An arginine sits near the middle of this site on the core-binding domain of the tyrosine recombinase XerC from Pediococcus pentosaceus. Around it lies a mostly helical surface where more arginines mingle with aromatic and aliphatic side chains. The binder is an antibody Fv.

Target: MELISLFKQYLTVERQYSEKTVTAYLEDIDAFQKFLTDTGDKTDLLLVDRFDVNVYMSYLFDRHLARTSISRKVSALRSFYRFLV

Starting Fv: VH: EVQLVESGGGLVQPGGSLRLSCAASGFTFSDDDMNWVRQAPGKGLEWVGEIGNKEADGTTHYAESVKGRFTISRDDSKNSLYLQMNSLKTEDTAVYYCAREVDELLAYFEGEPVEAPWGQGTTVTVSS VL: DIVMTQTPLSLSVTPGQPASISCKSSQSLSLRAFGNDLNWVLQKPGQSPQRLIYEASNRDSGVPDRFSGSGSGTDFTLKISRVEAEDVGVYYCMQTLKLLTFGQGTKLEIK

Modelled complex:
Amino acid sequence: MELISLFKQYLTVERQYSEKTVTAYLEDIDAFQKFLTDTGDKTDLLLVDRFDVNVYMSYLFDRHLARTSISRKVSALRSFYRFLV
Amino acid sequence: EVQLVESGGGLVQPGGSLRLSCAASGFTFSDDDMNWVRQAPGKGLEWVGEIGNKEADGTTHYAESVKGRFTISRDDSKNSLYLQMNSLKTEDTAVYYCAREVDELLAYFEGEPVEAPWGQGTTVTVSS
Amino acid sequence: DIVMTQTPLSLSVTPGQPASISCKSSQSLSLRAFGNDLNWVLQKPGQSPQRLIYEASNRDSGVPDRFSGSGSGTDFTLKISRVEAEDVGVYYCMQTLKLLTFGQGTKLEIK
């Protein structure tokens, strides 16, 4: 079972988030993984360090995204790593 | 700067109801998960429940001791958090605090406050 | 639920001497790159709780540098390098990884 499928189940069953929130969080994790691949050839979310997170945060703030959109993306990332505990 | 002010406590008989409020200021309330925490006289801190932020559609979770009796809600337009307490028991006697869950990483990059102060609390006494 | 265990539950310290409080969690609090979801909170006599340390080691604004937090995973420590009279109160560790839970509290007194 893929890690992303398990994360979806965690969000739906354990956290009981709405379908809209679950979909948004999964999209946010996919976007982060694509960013890591595009900028550093890193594809394993388990190997992410603080430097990777800080670079992504800088990238997000440079892209004219609404602050609420950035907040959701950070929440999704924290939720993913919370799920891995 | 960051402030949380609880209100609505008082004396109530067992089986009664009471509604607590928490007024928030100095931060973007809709971005944060919020919690209710209580402290019985002479005891430690006990979690009561949480309500998710706007992105989480305000999803709630409760301690087993209050599930089915307490309801947490929020009104982001009024920067307010609420605790509806029904079927109150003497064991519910406590000082009730609201608390924000801060995402310090996000706050740092946004230039938002990272402070997570507690309010003064509001006292609920359930007694005959 | 994640169980938080503090030791000692009571401390009596001569002013100017160091103090150390241990907190152990029943599960790892590490969010990897996001740090450890462990806070230290002080409740002074007759006051509301106030946060001292977040993410295991970051001091809140206005908290004196004689307070330091350390540890990761399941083992955490709060140290006070030189205890002052204003430091009296009950210290709690709390985890924010899942549904909030608190240690039992450590009462710090001056002797």

Every structure here is a model, and every effect on binding is computed from those models rather than measured. Numbering is sequential along each chain. Each design is compared with the parent sequence, the best one so far.

## Design 1

With heavy-chain L105W and light-chain R32L and L97D, the variant is predicted to perform worse than the parent sequence, which is kept. In the parent, heavy-chain Leu105 rests against target Met57, light-chain Arg32 against target Tyr81, and light-chain Leu97 against target Arg82 and Val85. The variant cannot be placed reliably on the target, so its contacts offer no explanation.

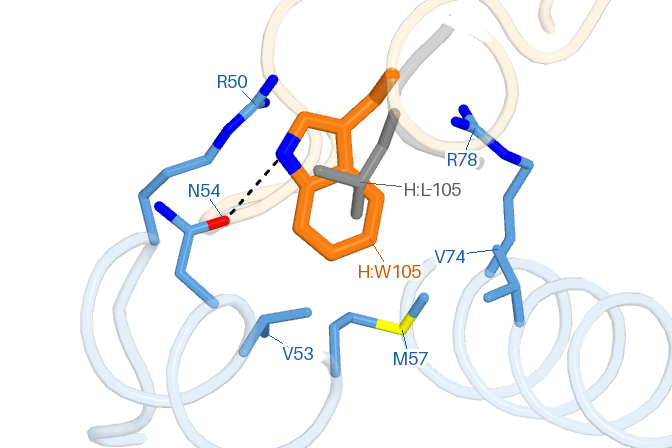
Heavy-chain L105W near target Met57, Val74 and Arg78, with the old side chain gray, the new one orange and target residues blue. Here and below, any dashes link polar atoms that lie close in one sampled model; a bond that most other predictions lack is treated as absent in the text.

## Design 2

Heavy-chain E55W seems to help predicted binding and is carried forward. Like the glutamate, the tryptophan makes a backbone hydrogen bond to target Thr21 and lies against Arg72, but it also reaches target Tyr25 and Thr68 and hydrogen-bonds to Ser71. A broad ring probably covers this surface better, though new polar contacts elsewhere may contribute, including a salt bridge from heavy-chain Glu112 to target Arg67.

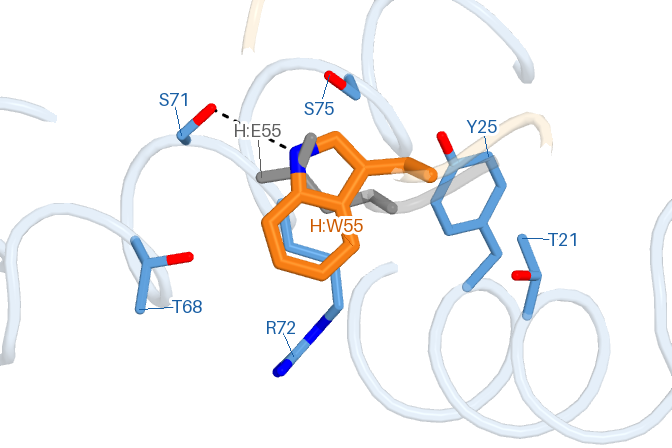
Heavy-chain E55W among target Thr21, Tyr25, Thr68, Ser71 and Arg72.

## Design 3

In predicted binding, the light-chain A33G variant is improved, and it becomes the parent sequence. Alanine sits against target Val48 and Asp49, with a backbone hydrogen bond to Arg50; glycine only grazes them. Neighbouring light-chain Arg32, however, gains contact with target Leu46. Losing the methyl group may let the loop settle differently.

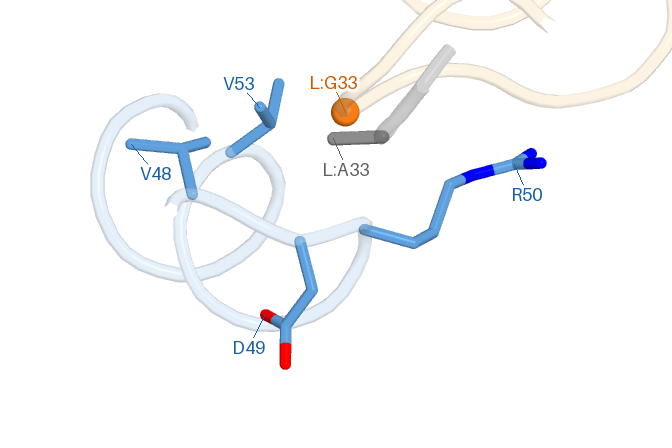
Light-chain A33G beside target Val48, Asp49, Arg50 and Val53.

## Design 4

Light-chain R32D is predicted to perform far worse than the parent sequence and is dropped. The arginine hydrogen-bonds to the backbone of target Leu46 and Val48 and lies along both, as well as Tyr81. Aspartate keeps only the Tyr81 contact. It is short and cannot donate hydrogen bonds to backbone carbonyls, which likely explains the loss.

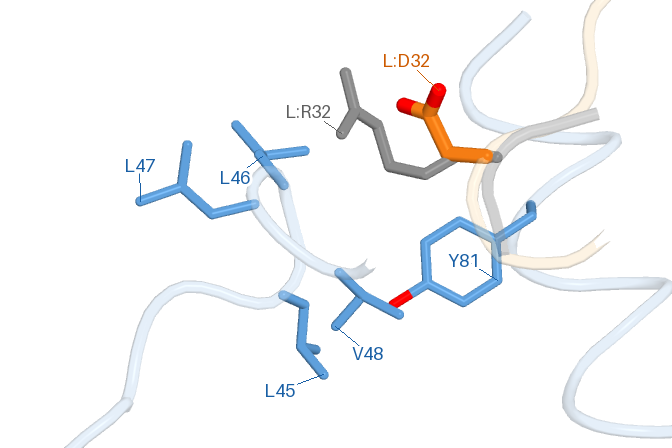
Light-chain R32D with target Leu46, Val48 and Tyr81.

## Design 5

Heavy-chain E112T appears to help in the model and is retained. The glutamate's salt bridge to target Arg67 disappears, and threonine finds no lasting contact. Heavy-chain Asp31 shifts its hydrogen bond from target Ser71 to Thr68, while heavy-chain Arg100 comes near the similarly charged target Arg67. These contacts do not explain the gain.

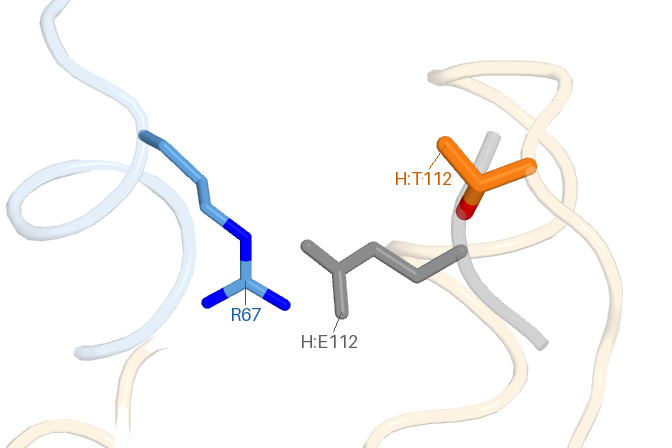
Heavy-chain E112T and target Arg67.

## Design 6

With heavy-chain D31Y and light-chain L31F and G33V, predicted binding is impaired, so the parent sequence stands. Heavy-chain Tyr31 trades a salt bridge to target Arg67 and a hydrogen bond to Thr68 for packing. Light-chain Phe31 shifts from target Arg82 toward Leu84 and Val85, and light-chain Val33 presses on residues that glycine only grazed. Lost polar contacts or added loop bulk could be responsible.

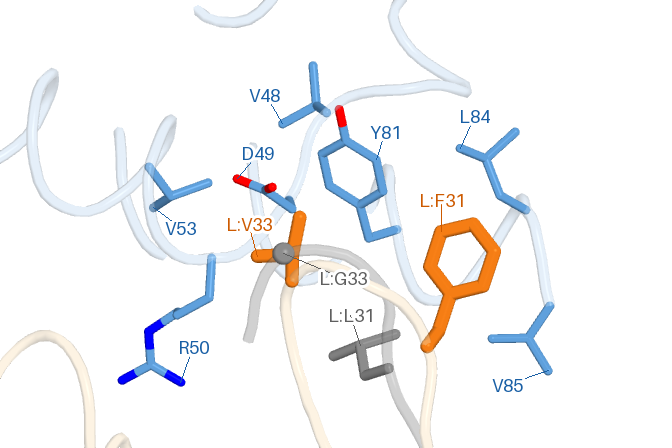
Light-chain G33V and L31F near target Val48, Asp49, Tyr81 and Val85.

## Design 7

Heavy-chain W55Y is predicted to perform on par with the parent sequence, and tryptophan stays. Tyrosine preserves the backbone hydrogen bond to target Thr21 and the contact with Arg72. It also meets target Tyr25 and Thr68, hydrogen-bonding to the latter's backbone. Either ring seems to suit this spot.

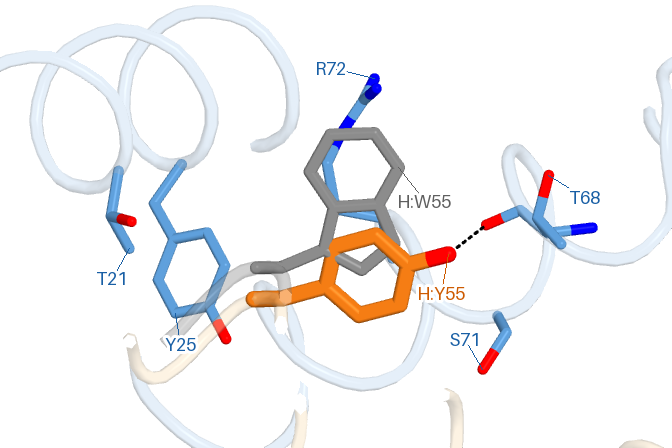
Heavy-chain W55Y among target Thr21, Tyr25, Thr68 and Arg72.

## Design 8

Heavy-chain G52E together with light-chain D37E seems to help predicted binding, and both enter the parent sequence. Where glycine had no stable contact, heavy-chain Glu52 forms a salt bridge with target Arg15 and a hydrogen bond to Tyr17. Light-chain Glu37, a methylene longer than aspartate, turns a marginal approach to target Arg78 into a salt bridge. Both plausibly bring negative charge within reach of an arginine, but neither is tested alone.

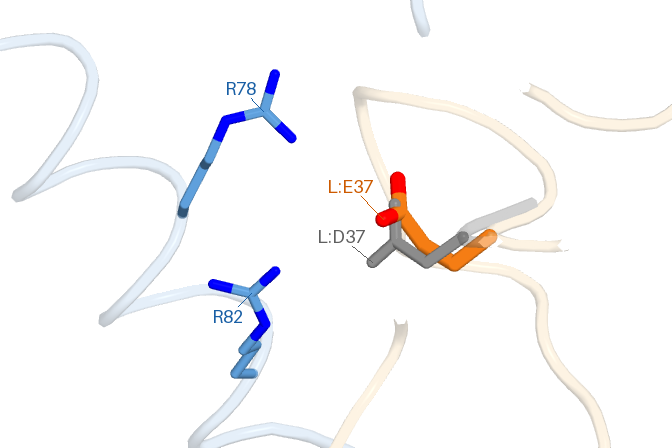
Light-chain D37E beside target Arg78 and Arg82.

## Design 9

With heavy-chain E52P and light-chain L97Y, modelled binding is severely impaired, and neither is kept. Proline gives up the links to target Arg15 and Tyr17, and heavy-chain His61 also loses its hydrogen bond to that arginine. Light-chain Tyr97 retains the backbone hydrogen bond to target Arg82 but loses leucine's contact with Val85. Either substitution could account for the drop.

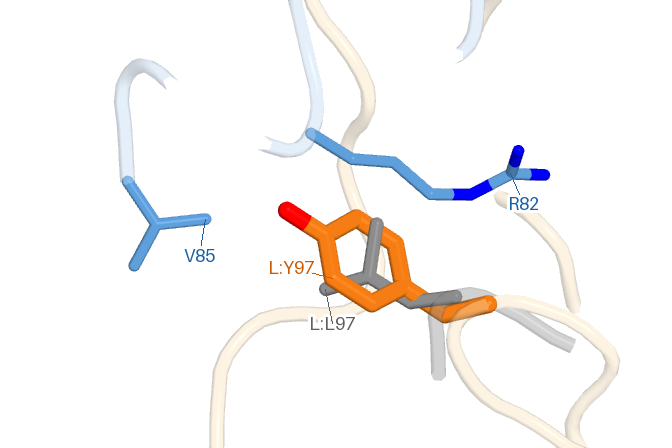
Light-chain L97Y with target Arg82 and Val85.

## Design 10

Light-chain G33Y is predicted to perform far worse than the parent sequence, so glycine stays. The ring adds packing against target Asp49, Val53 and Tyr81, but light-chain Arg32 loses its hydrogen bond to the backbone of target Val48, and light-chain Phe34 loses target Val53. Bulk here seems to displace the neighbours, consistent with glycine outranking alanine.

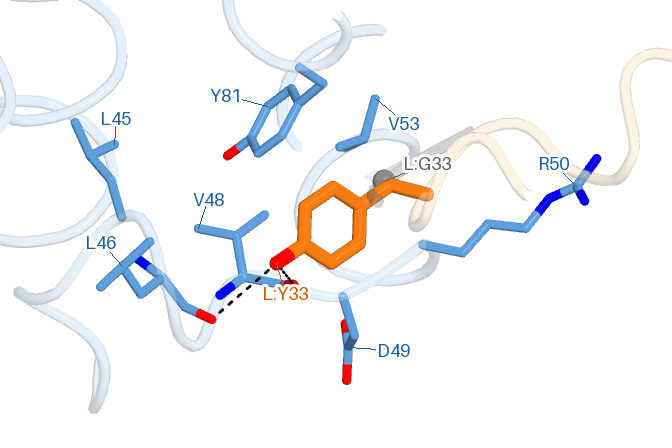
Light-chain G33Y near target Val48, Asp49, Val53 and Tyr81.

## Design 11

Heavy-chain W55Y, now on the parent sequence from design 8, seems to do nothing to predicted binding and is not adopted. Tyrosine gives up tryptophan's contacts with target Tyr25 and Ser75, stays against Arg72, and hydrogen-bonds to the Thr68 backbone instead of Ser71. The exchanges apparently balance.

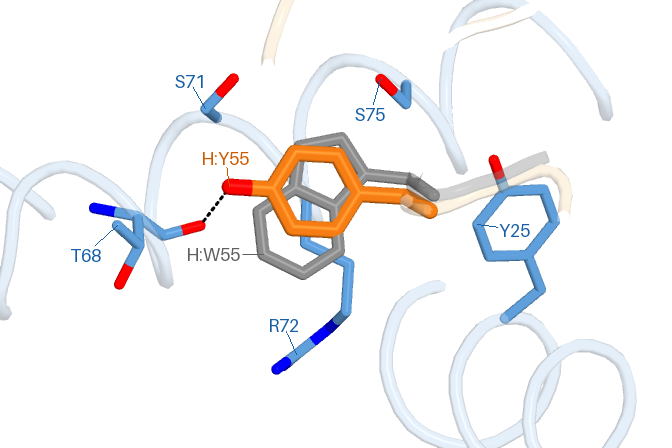
Heavy-chain W55Y with target Tyr25, Thr68, Ser71, Arg72 and Ser75.

## Design 12

With heavy-chain L105F and E110M and light-chain L31D, predicted binding is greatly impaired, and the set is discarded. Heavy-chain Phe105 spreads beyond target Met57 to Arg50, Val53, Asn54 and Val74. Heavy-chain Met110 keeps the packing against target Phe61 and Arg67 but loses the salt bridge. Light-chain Asp31 hardly reaches target Tyr81 and Arg82, where leucine rested. Lost nonpolar contact there, or crowding by the new ring, may outweigh the added packing.

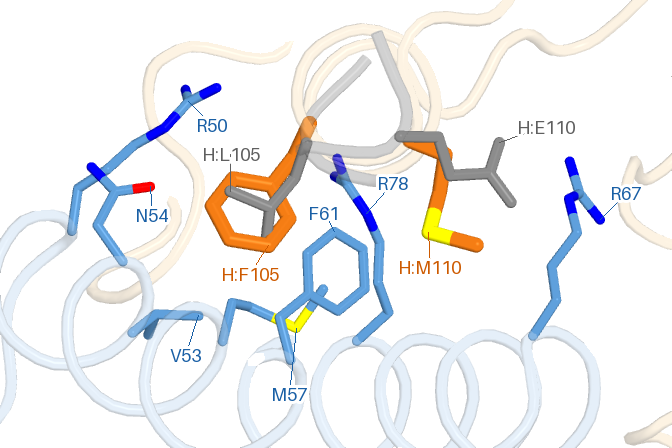
Heavy-chain L105F and E110M near target Val53, Met57, Phe61 and Arg67.

## Design 13

Heavy-chain E110F with T112E is predicted to perform about as well as the parent sequence, which remains in place. Heavy-chain Phe110 loses the salt bridge to target Arg67 but reaches Ile70, while heavy-chain Glu112 pairs with that arginine as threonine did not. Moving the charge brings no evident net benefit.

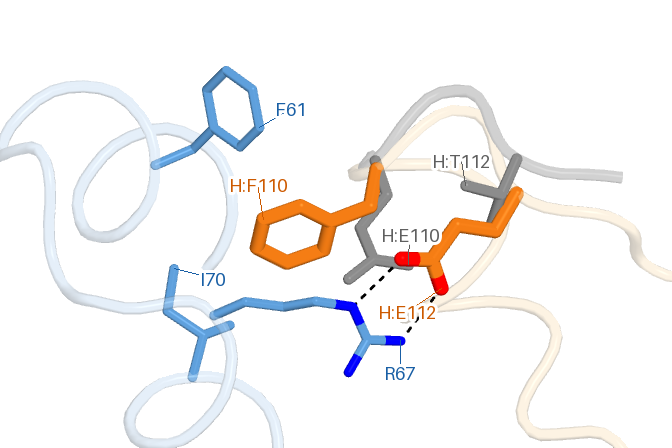
Heavy-chain E110F and T112E with target Phe61, Arg67 and Ile70.

## Design 14

Heavy-chain E110F alone appears to make no difference in the model and is set aside. The ring lies against target Phe61, Arg67 and Ile70, perhaps compensating for the lost salt bridge. Comparison with design 13 suggests that, alongside this ring, glutamate and threonine serve about equally at heavy-chain position 112.

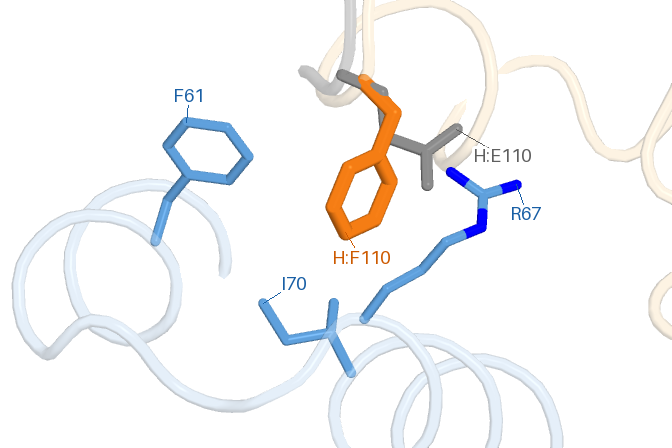
Heavy-chain E110F beside target Phe61, Arg67 and Ile70.

## Design 15

With heavy-chain W55Y and E110F and light-chain S30F, predicted binding is improved, and all are retained. Heavy-chain Tyr55 covers less than tryptophan did, lying against target Ser71 and Arg72 with a backbone hydrogen bond to Tyr25. Heavy-chain Phe110 again exchanges a salt bridge for contact with target Ile70. Light-chain Phe30, like serine, only brushes target Val85.

Each heavy-chain substitution is neutral alone, which points to S30F or to a combined effect. S30F is never isolated, and its contacts do not explain the gain.

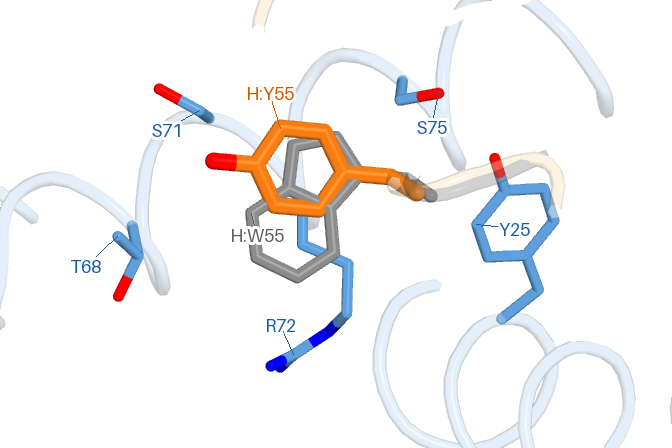
Heavy-chain W55Y near target Tyr25, Ser71 and Arg72.

## What the predictions favor

Design 15 is the best overall, predicted to bind far better than the start, with a confidently modelled interface. It differs from the start by heavy-chain G52E, E55Y, E110F and E112T and light-chain S30F, A33G and D37E.

Final Fv: VH: EVQLVESGGGLVQPGGSLRLSCAASGFTFSDDDMNWVRQAPGKGLEWVGEIENKYADGTTHYAESVKGRFTISRDDSKNSLYLQMNSLKTEDTAVYYCAREVDELLAYFFGTPVEAPWGQGTTVTVSS VL: DIVMTQTPLSLSVTPGQPASISCKSSQSLFLRGFGNELNWVLQKPGQSPQRLIYEASNRDSGVPDRFSGSGSGTDFTLKISRVEAEDVGVYYCMQTLKLLTFGQGTKLEIK

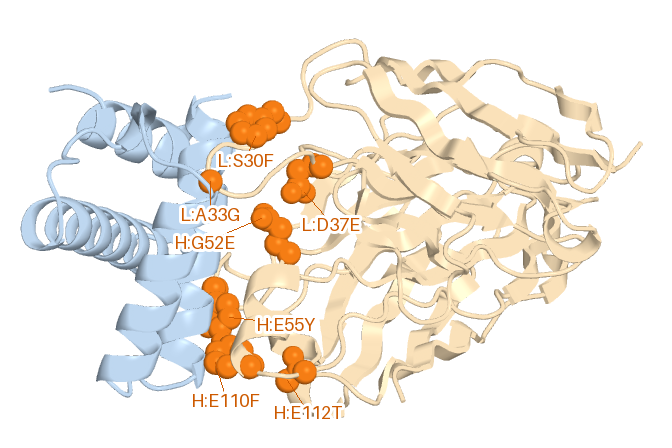
The final complex, with the target pale blue, the binder pale orange and side chains that differ from the start as orange spheres.

The predictions favor acidic side chains that reach the target's arginines: heavy-chain Glu52 for target Arg15, light-chain Glu37 and heavy-chain Asp103 for target Arg78, and light-chain Glu55 for target Arg50. Salt bridges to target Arg67 from heavy-chain positions 110 and 112 appear dispensable.

They also favor an aromatic ring, tryptophan or tyrosine, at heavy-chain position 55. Nonpolar contact comes from heavy-chain Leu105, Leu106, Phe109 and Phe110 around target Met57, Phe61 and Val74, and from light-chain Leu31, Phe34 and Leu97 along the target helix bearing Arg78 and Arg82. Light-chain position 32 does best with an arginine that reaches the target backbone, next to a glycine at 33.

The models argue against aspartate at light-chain position 32 and bulk at 33. Less certainly, since the evidence comes from combined substitutions, they argue against replacing heavy-chain Glu52 or Leu105, or light-chain Leu31 or Leu97.